Substitutions in a minibinder directed at bacterial MsrA

The surface that the binder covers on bacterial peptide methionine sulfoxide reductase MsrA combines a cluster of aromatic side chains, a helical stretch bearing methionine and polar residues, and loops that offer hydrogen bonds. All structures here are computed, and every effect on binding is a judgement drawn from a predicted interface, with nothing measured.

The target sequence is: METVTFGGGCFWCTEAIFKRLKGVKSVVSGYAGGTTENPTYMQVSSGNTGHAEAIQIKFDPEIISFEKLLEVFFATHDPTTLNQQGADVGTQYRSVIFYHNDSKKQIAEKKIKPSFVTQIEPYKNFYPAEDYHQNYYDRNKDQNPYCTLVIDPKIQKLMKDFKKDLKYNP

The starting binder, of 75 residues, is: QTYDEAMEEAAEKAAKNATTDKEFKRLFLKEQKKVYLKFGLVKSEEEFDELAKGMSASYMSFVLHEFFVKFKAAQ

Predicted complex (target, then binder):
């Protein structure tokens, strides 16, 4: 079991995407890379904590590789817009990879293209977000238009481009 | 009063005084400005207004859904 921590815009989006992959054992939405300890959603949403909205993934490397996780990551968010993901503007929405070891740092660096603004930073902290943020897409997709307008297109792209990597969900 | 308490109070006040989603968003931004000035996150109303031009869609969606839509459904 290995760990990876990504920021790729609103963590509702990123969580929904990575939860659908084979070999992904858990996805936790949270806050990473900043200086405020034990931050709240309201604090992080100010853009002044230094934290990214992030997910922390536990995965089985015998089922899904870190390289595959990076392919999904870069295919399902815009890595070219500094401190922004679509209509979500702020440093908390930055494209960032928090590497847990040098091997993963080197792999991530090989995936960076000249147009990408994705930051590759050492992992230092992760604070789980409040419970009502966990599994947000699955709990609220029929009630919150953000899920339909912003998240569904990313899920559709995931299902089109990574069909063989998806969990079977009856 | 903490920052979090002030922000929750701002969202609740906007929810009580709004009848539409558009009105809620406008009222919430008005209250949020007061909190940002109080806690020193901005130095002036003009600084807040510039910040608000890039206000996060997911954050606004969160406050709208959790403080206005759910509140109105419970009435």

Binder Ser56, Ala57 and Ser58, at the entry to helix 4, form hydrogen bonds with the target loop containing Ala87, Asp88 and Tyr93. Binder Tyr59 and Phe62 lie against target Tyr41 and its surroundings, while helix 1 meets target Thr40, Met42 and Gln43. Each step modifies, and is compared with, the best design so far, called the reference.

Taken alone, p.Lys72Leu is predicted to bind less tightly than the reference and is set aside. Neither side chain at this helix 4 position has a lasting target contact, yet binder Tyr3 loses its hydrogen bond to the target Met42 backbone and its packing against Met42 and Gln43. The effect may therefore be indirect, acting through the placement of helix 1.

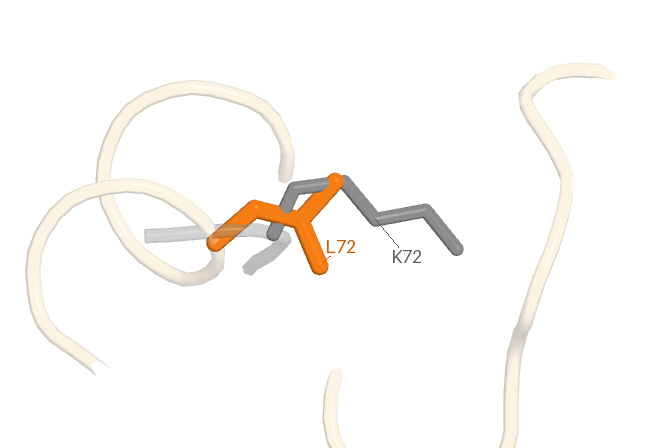
The p.Lys72Leu site, with the old side chain gray and the new one orange; target residues, blue in close-ups, are too distant to appear here. The close-ups each come from a single predicted structure, whose polar contacts are dashed; a bond that most other predictions lack is treated as absent in the text.

The combination p.Asp4Ser/p.Asp21Glu/p.Phe71Tyr is computed to be on par with the reference, which stands. Binder Ser4 preserves the hydrogen bond to target Thr40, though not the packing. Binder positions 21 and 71 remain without stable contacts, and binder Glu66 comes to rest against target Tyr132.

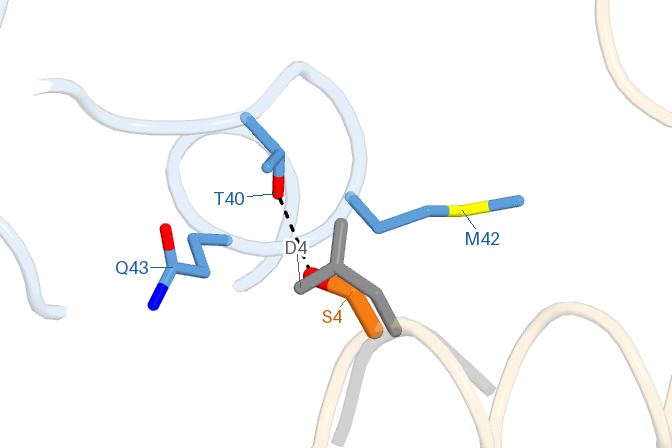
The p.Asp4Ser substitution beside target Thr40, Met42 and Gln43.

The main point about p.Tyr3Glu/p.Gly54Glu/p.Phe62Trp is that it greatly weakens the predicted interaction, and it is discarded. In the reference, binder Tyr3 engages target Met42 and Gln43, Gly54 grazes target Val89, and Phe62 sits among target Trp12, Tyr41, Tyr132 and His133. The variant cannot be placed reliably. Crowding by tryptophan and loss of the tyrosine ring are both plausible causes.

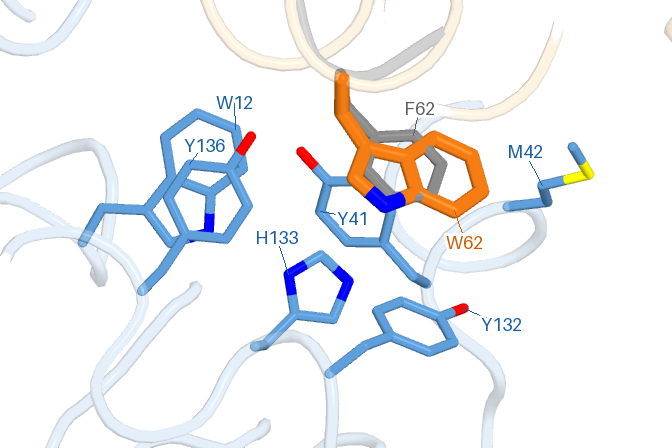
The p.Phe62Trp substitution among target Trp12, Tyr41, Met42, Tyr132, His133 and Tyr136.

With p.Lys70Leu, the binder is expected to grip the target far worse, so lysine stays. This helix 4 residue has no persistent target contact in the reference, and the variant has no dependable binding position. The contacts do not explain the loss.

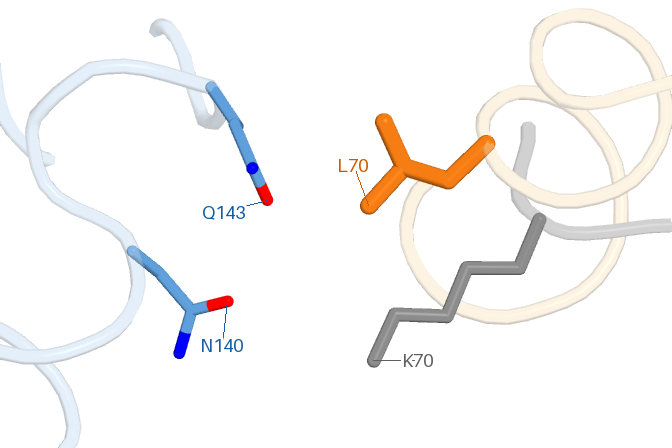
The p.Lys70Leu substitution near target Asn140 and Gln143.

On its own, p.Leu41Thr is predicted to bind more tightly, and it becomes the reference. Binder Leu41, in a loop, only brushes target Ser46 and Asn48, whereas Thr41 forms a hydrogen bond to Asn48 through its backbone. The benefit may thus come from how the loop sits.

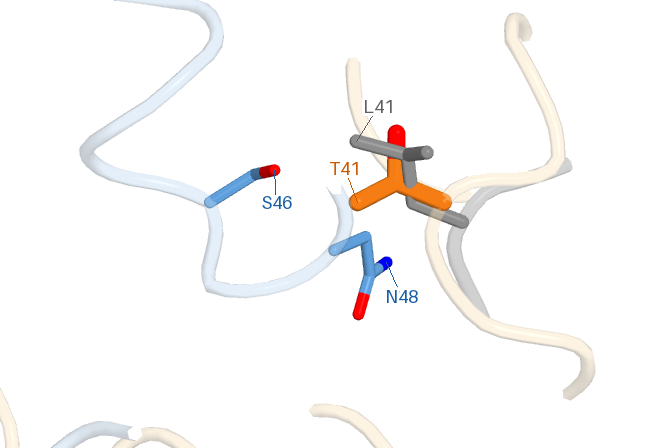
The p.Leu41Thr substitution beside target Ser46 and Asn48.

Introducing p.Tyr36Trp/p.Ala57Pro/p.Phe62Ile gives a much poorer predicted binder, which is dropped. Beforehand, binder Tyr36 in helix 2 rests on target Ser46, the Ala57 backbone bonds to target Ala87 and Asp88, and Phe62 occupies the aromatic cluster. No trustworthy arrangement emerges afterwards. Proline lacks an amide hydrogen and isoleucine lacks a ring, but the responsible change is not isolated.

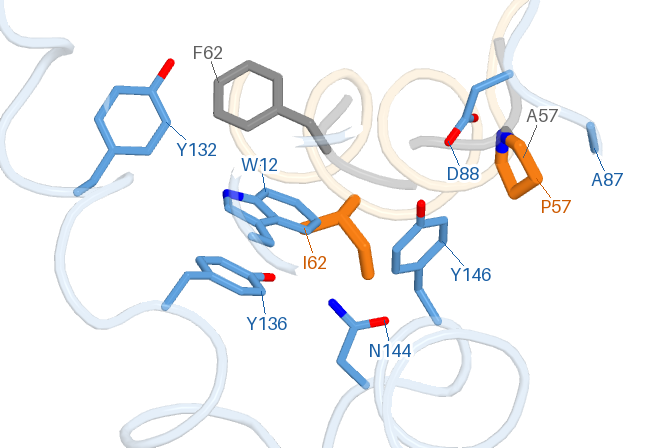
The p.Phe62Ile and p.Ala57Pro substitutions with target Trp12, Ala87, Asp88, Tyr132 and Tyr146.

What matters about p.Met55Val/p.Ser61Trp/p.Phe62Met is that it sharply weakens the modelled interaction, leaving the reference unchanged. Binder Met55 originally skims target Ala87, while Ser61 bonds to target Asn144 and lies against Tyr146. The new contacts are uncertain, although a bulky residue at binder position 61 and removal of the adjacent ring could each disturb the seating of helix 4.

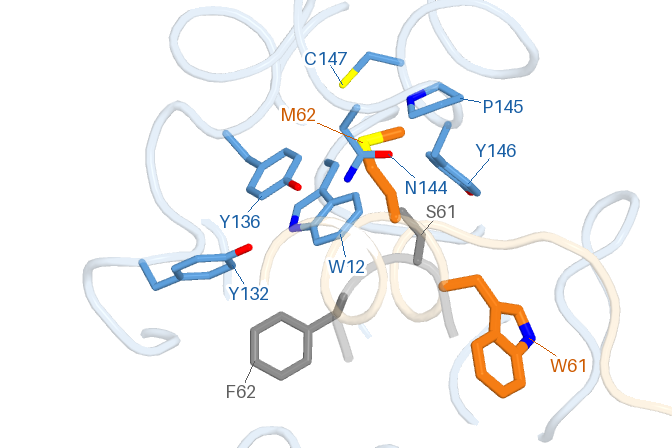
The p.Phe62Met and p.Ser61Trp substitutions, laid onto the earlier design's pose, with target Trp12, Tyr132, Tyr136, Asn144 and Tyr146.

Carrying p.Tyr59Ser/p.Phe62Leu/p.His65Phe, the binder has a far weaker computed hold and is not kept. It gives up the Tyr59 ring, which covers target Tyr41, Met42 and Ser45, along with that of Phe62. Binder His65 has only glancing contacts around target Tyr136. Lost aromatic packing is a reasonable inference, but the variant's position is too uncertain to confirm it.

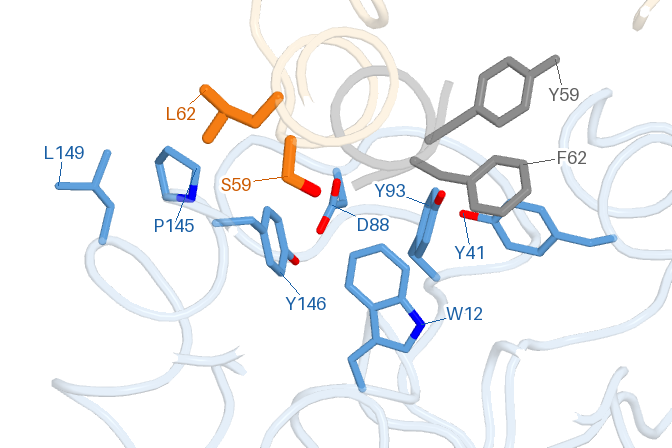
The p.Tyr59Ser and p.Phe62Leu substitutions, superimposed on the earlier design's pose, with target Trp12, Tyr41, Asp88, Tyr93 and Tyr146.

By itself, p.Ser61Asp is predicted to bind far less tightly and is rejected. Aspartate keeps the hydrogen bond to target Asn144, adds one to Tyr136, and packs against Trp12 instead of Tyr146. Binder Ser58 and His65 also gain packing, but binder Ala57 loses its backbone bond and packing with target Ala87. A charge among aromatic rings and a loosened loop contact may cost more than the additions return.

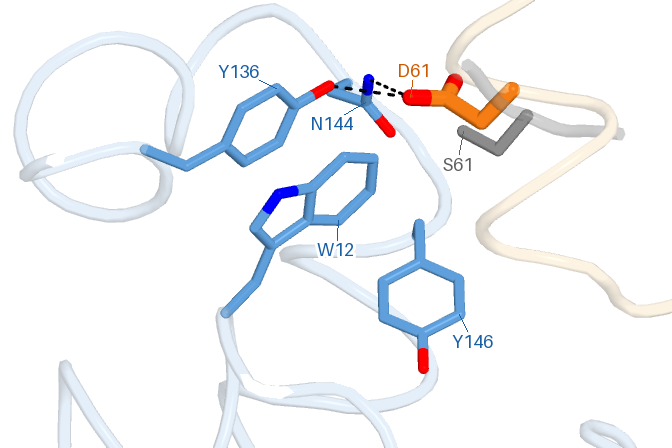
The p.Ser61Asp substitution among target Trp12, Tyr136, Asn144 and Tyr146.

The set p.Thr41Met/p.Leu51Lys/p.Ser61Ala makes a better predicted binder, and all three substitutions enter the reference. Binder Met41 retains the backbone bond to target Asn48 and adds packing there. In helix 3, binder Lys51 bonds to the target Ser46 backbone, where leucine had no regular contact. Binder Ala61 gives up the bond to target Asn144 and touches its surroundings only lightly, while binder Asp4 gains packing against target Gln43. No single substitution can be credited.

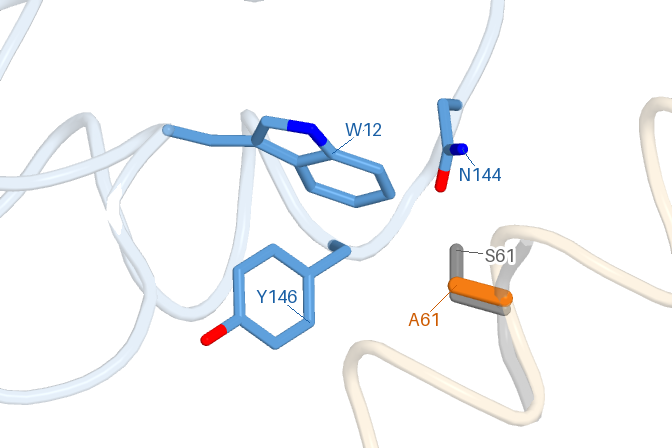
The p.Ser61Ala substitution with target Trp12, Asn144 and Tyr146.

The notable feature of p.Tyr59Phe is that it strengthens the predicted interaction, and it is carried forward. Both rings lie against target Tyr41, Met42 and Ser45, suggesting that this largely nonpolar patch has little use for the hydroxyl. Elsewhere, binder Ala61 settles against target Tyr146, and binder Asp4 loses its packing with target Gln43.

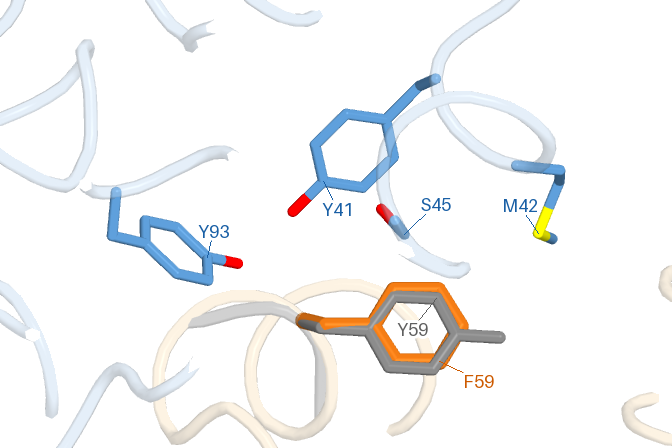
The p.Tyr59Phe substitution with target Tyr41, Met42, Ser45 and Tyr93.

With p.Ala57Leu, the modelled grip is much worse, so alanine remains. Leucine still meets target Ala87 and Tyr146 and bonds through its backbone to Asp88, but the backbone pairing with Ala87 disappears. So does the bond from binder Met41 to target Asn48. The larger side chain may shift the binder on the surface.

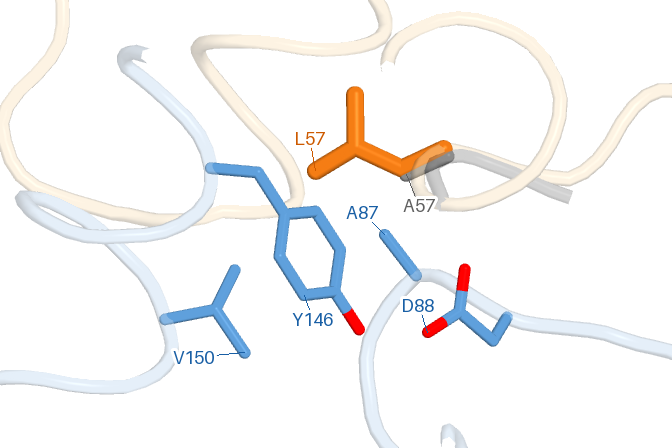
The p.Ala57Leu substitution with target Ala87, Asp88, Tyr146 and Val150.

In isolation, p.Phe59His is expected to bind less tightly and is not adopted. Histidine keeps the contact with target Ser45 and adds a hydrogen bond there, but no longer packs against target Tyr41 and Met42. The polar bond appears to be a poor exchange for that hydrophobic cover.

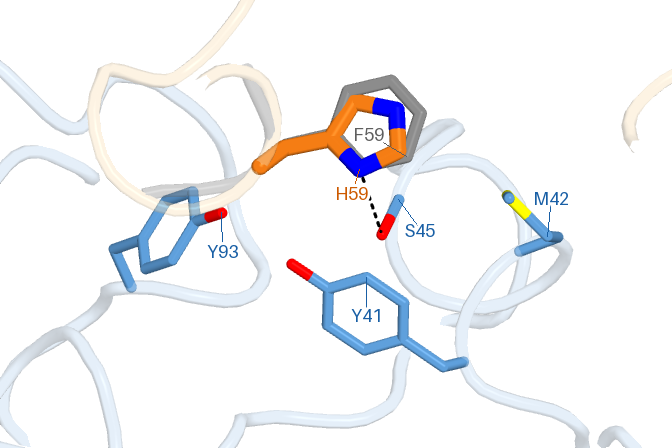
The p.Phe59His substitution with target Tyr41, Met42, Ser45 and Tyr93.

Placing p.Ala18Ser in the binder leaves predicted binding level with the reference, which is retained. Neither residue at this loop position engages the target consistently, in keeping with the neutral result.

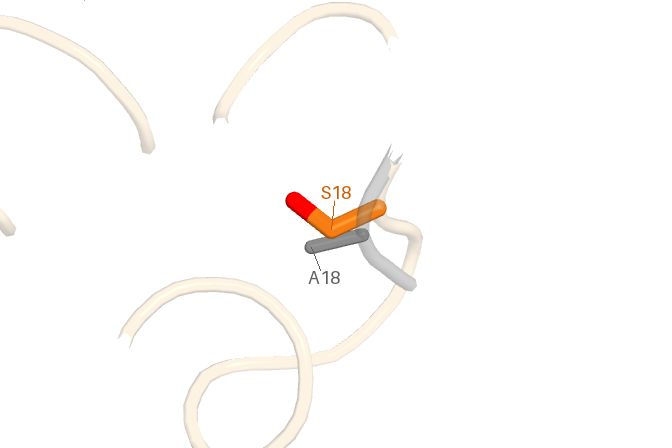
The p.Ala18Ser site, with no target residue near enough to draw.

The essential point about p.Ala57Leu/p.Phe62Met/p.Glu66Met is that it weakens the computed interaction, and it is set aside. Binder Leu57 again lacks the backbone bond to target Ala87. Binder Met62 stays against target Trp12, Tyr41 and Tyr132 but exchanges His133 for Met42, and binder Met66 meets target Tyr132 as glutamate does in the reference. Binder His65 gains a hydrogen bond to target Tyr136 and packing against Tyr136 and Asn140. The loss is smaller than with p.Ala57Leu alone, so the other substitutions may partly compensate.

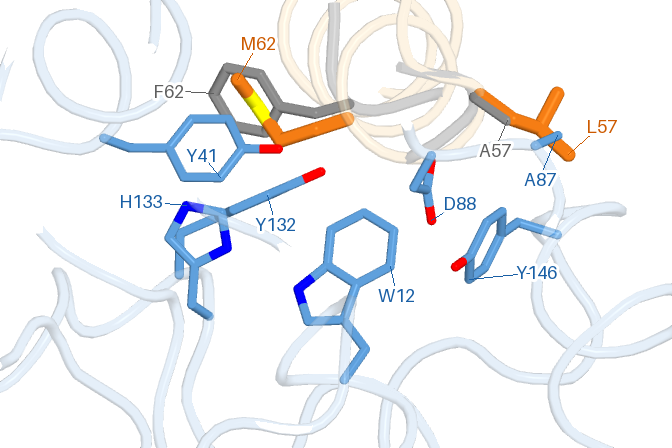
The p.Phe62Met and p.Ala57Leu substitutions with target Trp12, Tyr41, Ala87, Asp88, Tyr132, His133 and Tyr146.

Bearing p.Asp4Val, the binder is predicted to hold the target far less well, and aspartate is kept. Valine packs against target Met42 and Gln43 in place of Thr40, whose hydrogen bond is lost, and binder Met41 no longer bonds to target Asn48. Since serine preserves the Thr40 bond in a neutral combination, that bond may help to position helix 1.

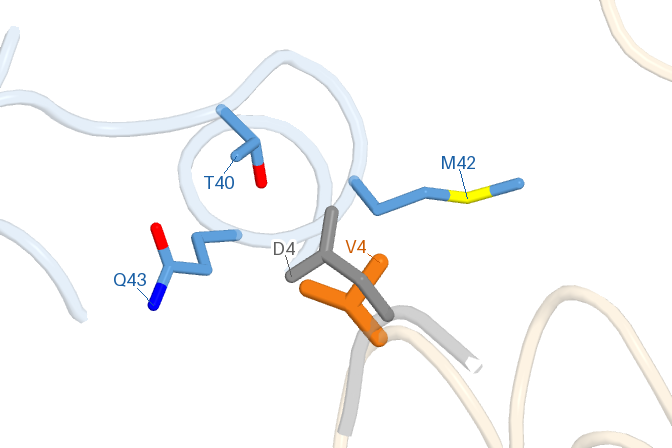
The p.Asp4Val substitution beside target Thr40, Met42 and Gln43.

Taken alone, p.Gly54Ser is predicted to bind about as tightly as the reference and is not carried forward. Serine in helix 3 turns a marginal contact with target Val89 into packing, without evident benefit.

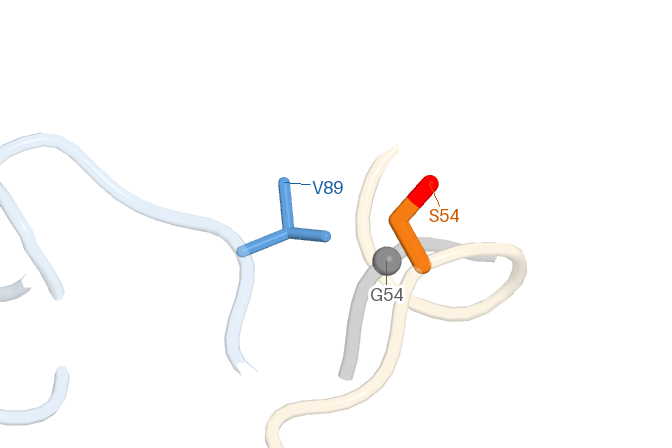
The p.Gly54Ser substitution beside target Val89.

The best design overall is p.Leu41Met/p.Leu51Lys/p.Tyr59Phe/p.Ser61Ala relative to the start. Its interface is modelled with confidence, and it is predicted to bind far better than the starting binder.

Its sequence is: QTYDEAMEEAAEKAAKNATTDKEFKRLFLKEQKKVYLKFGMVKSEEEFDEKAKGMSASFMAFVLHEFFVKFKAAQ

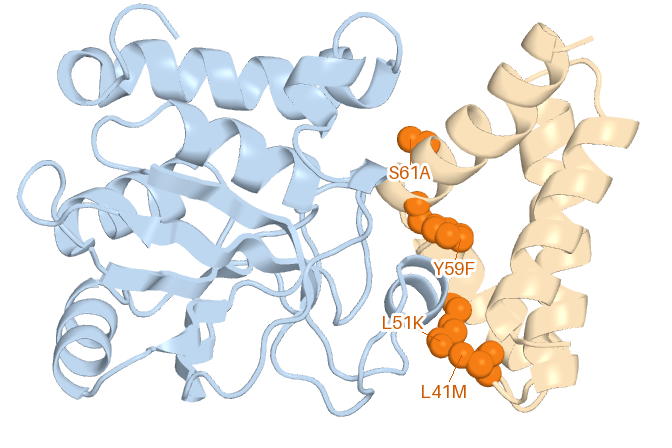
The final complex, with the target pale blue, the binder pale orange and the side chains that differ from the start as orange spheres.

The predictions favor an interface centred on the beginning of helix 4. Binder Ser56 and Ser58, never varied, supply hydrogen bonds to target Asp88 and Tyr93, and a small alanine at 57 preserves backbone pairing with target Ala87. Phenylalanine is preferred to tyrosine or histidine at binder position 59, over target Tyr41 and Met42. Small, uncharged residues suit binder position 61. Phenylalanine remains the safest choice at 62, within the aromatic cluster, although its replacements occur only alongside other substitutions.

Around this core, the predictions favor a hydrogen-bonding side chain at binder position 4 for target Thr40, and a backbone bond from position 41 to target Asn48. Binder Met41, Lys51 and Ala61 are supported as a group, while binder Tyr3, Met7 and Phe67 surround target Met42. The predictions argue against bulk at binder position 57, aspartate at 61, valine at 4, and leucine in place of Lys70 or Lys72, even though neither lysine makes a lasting contact with the target.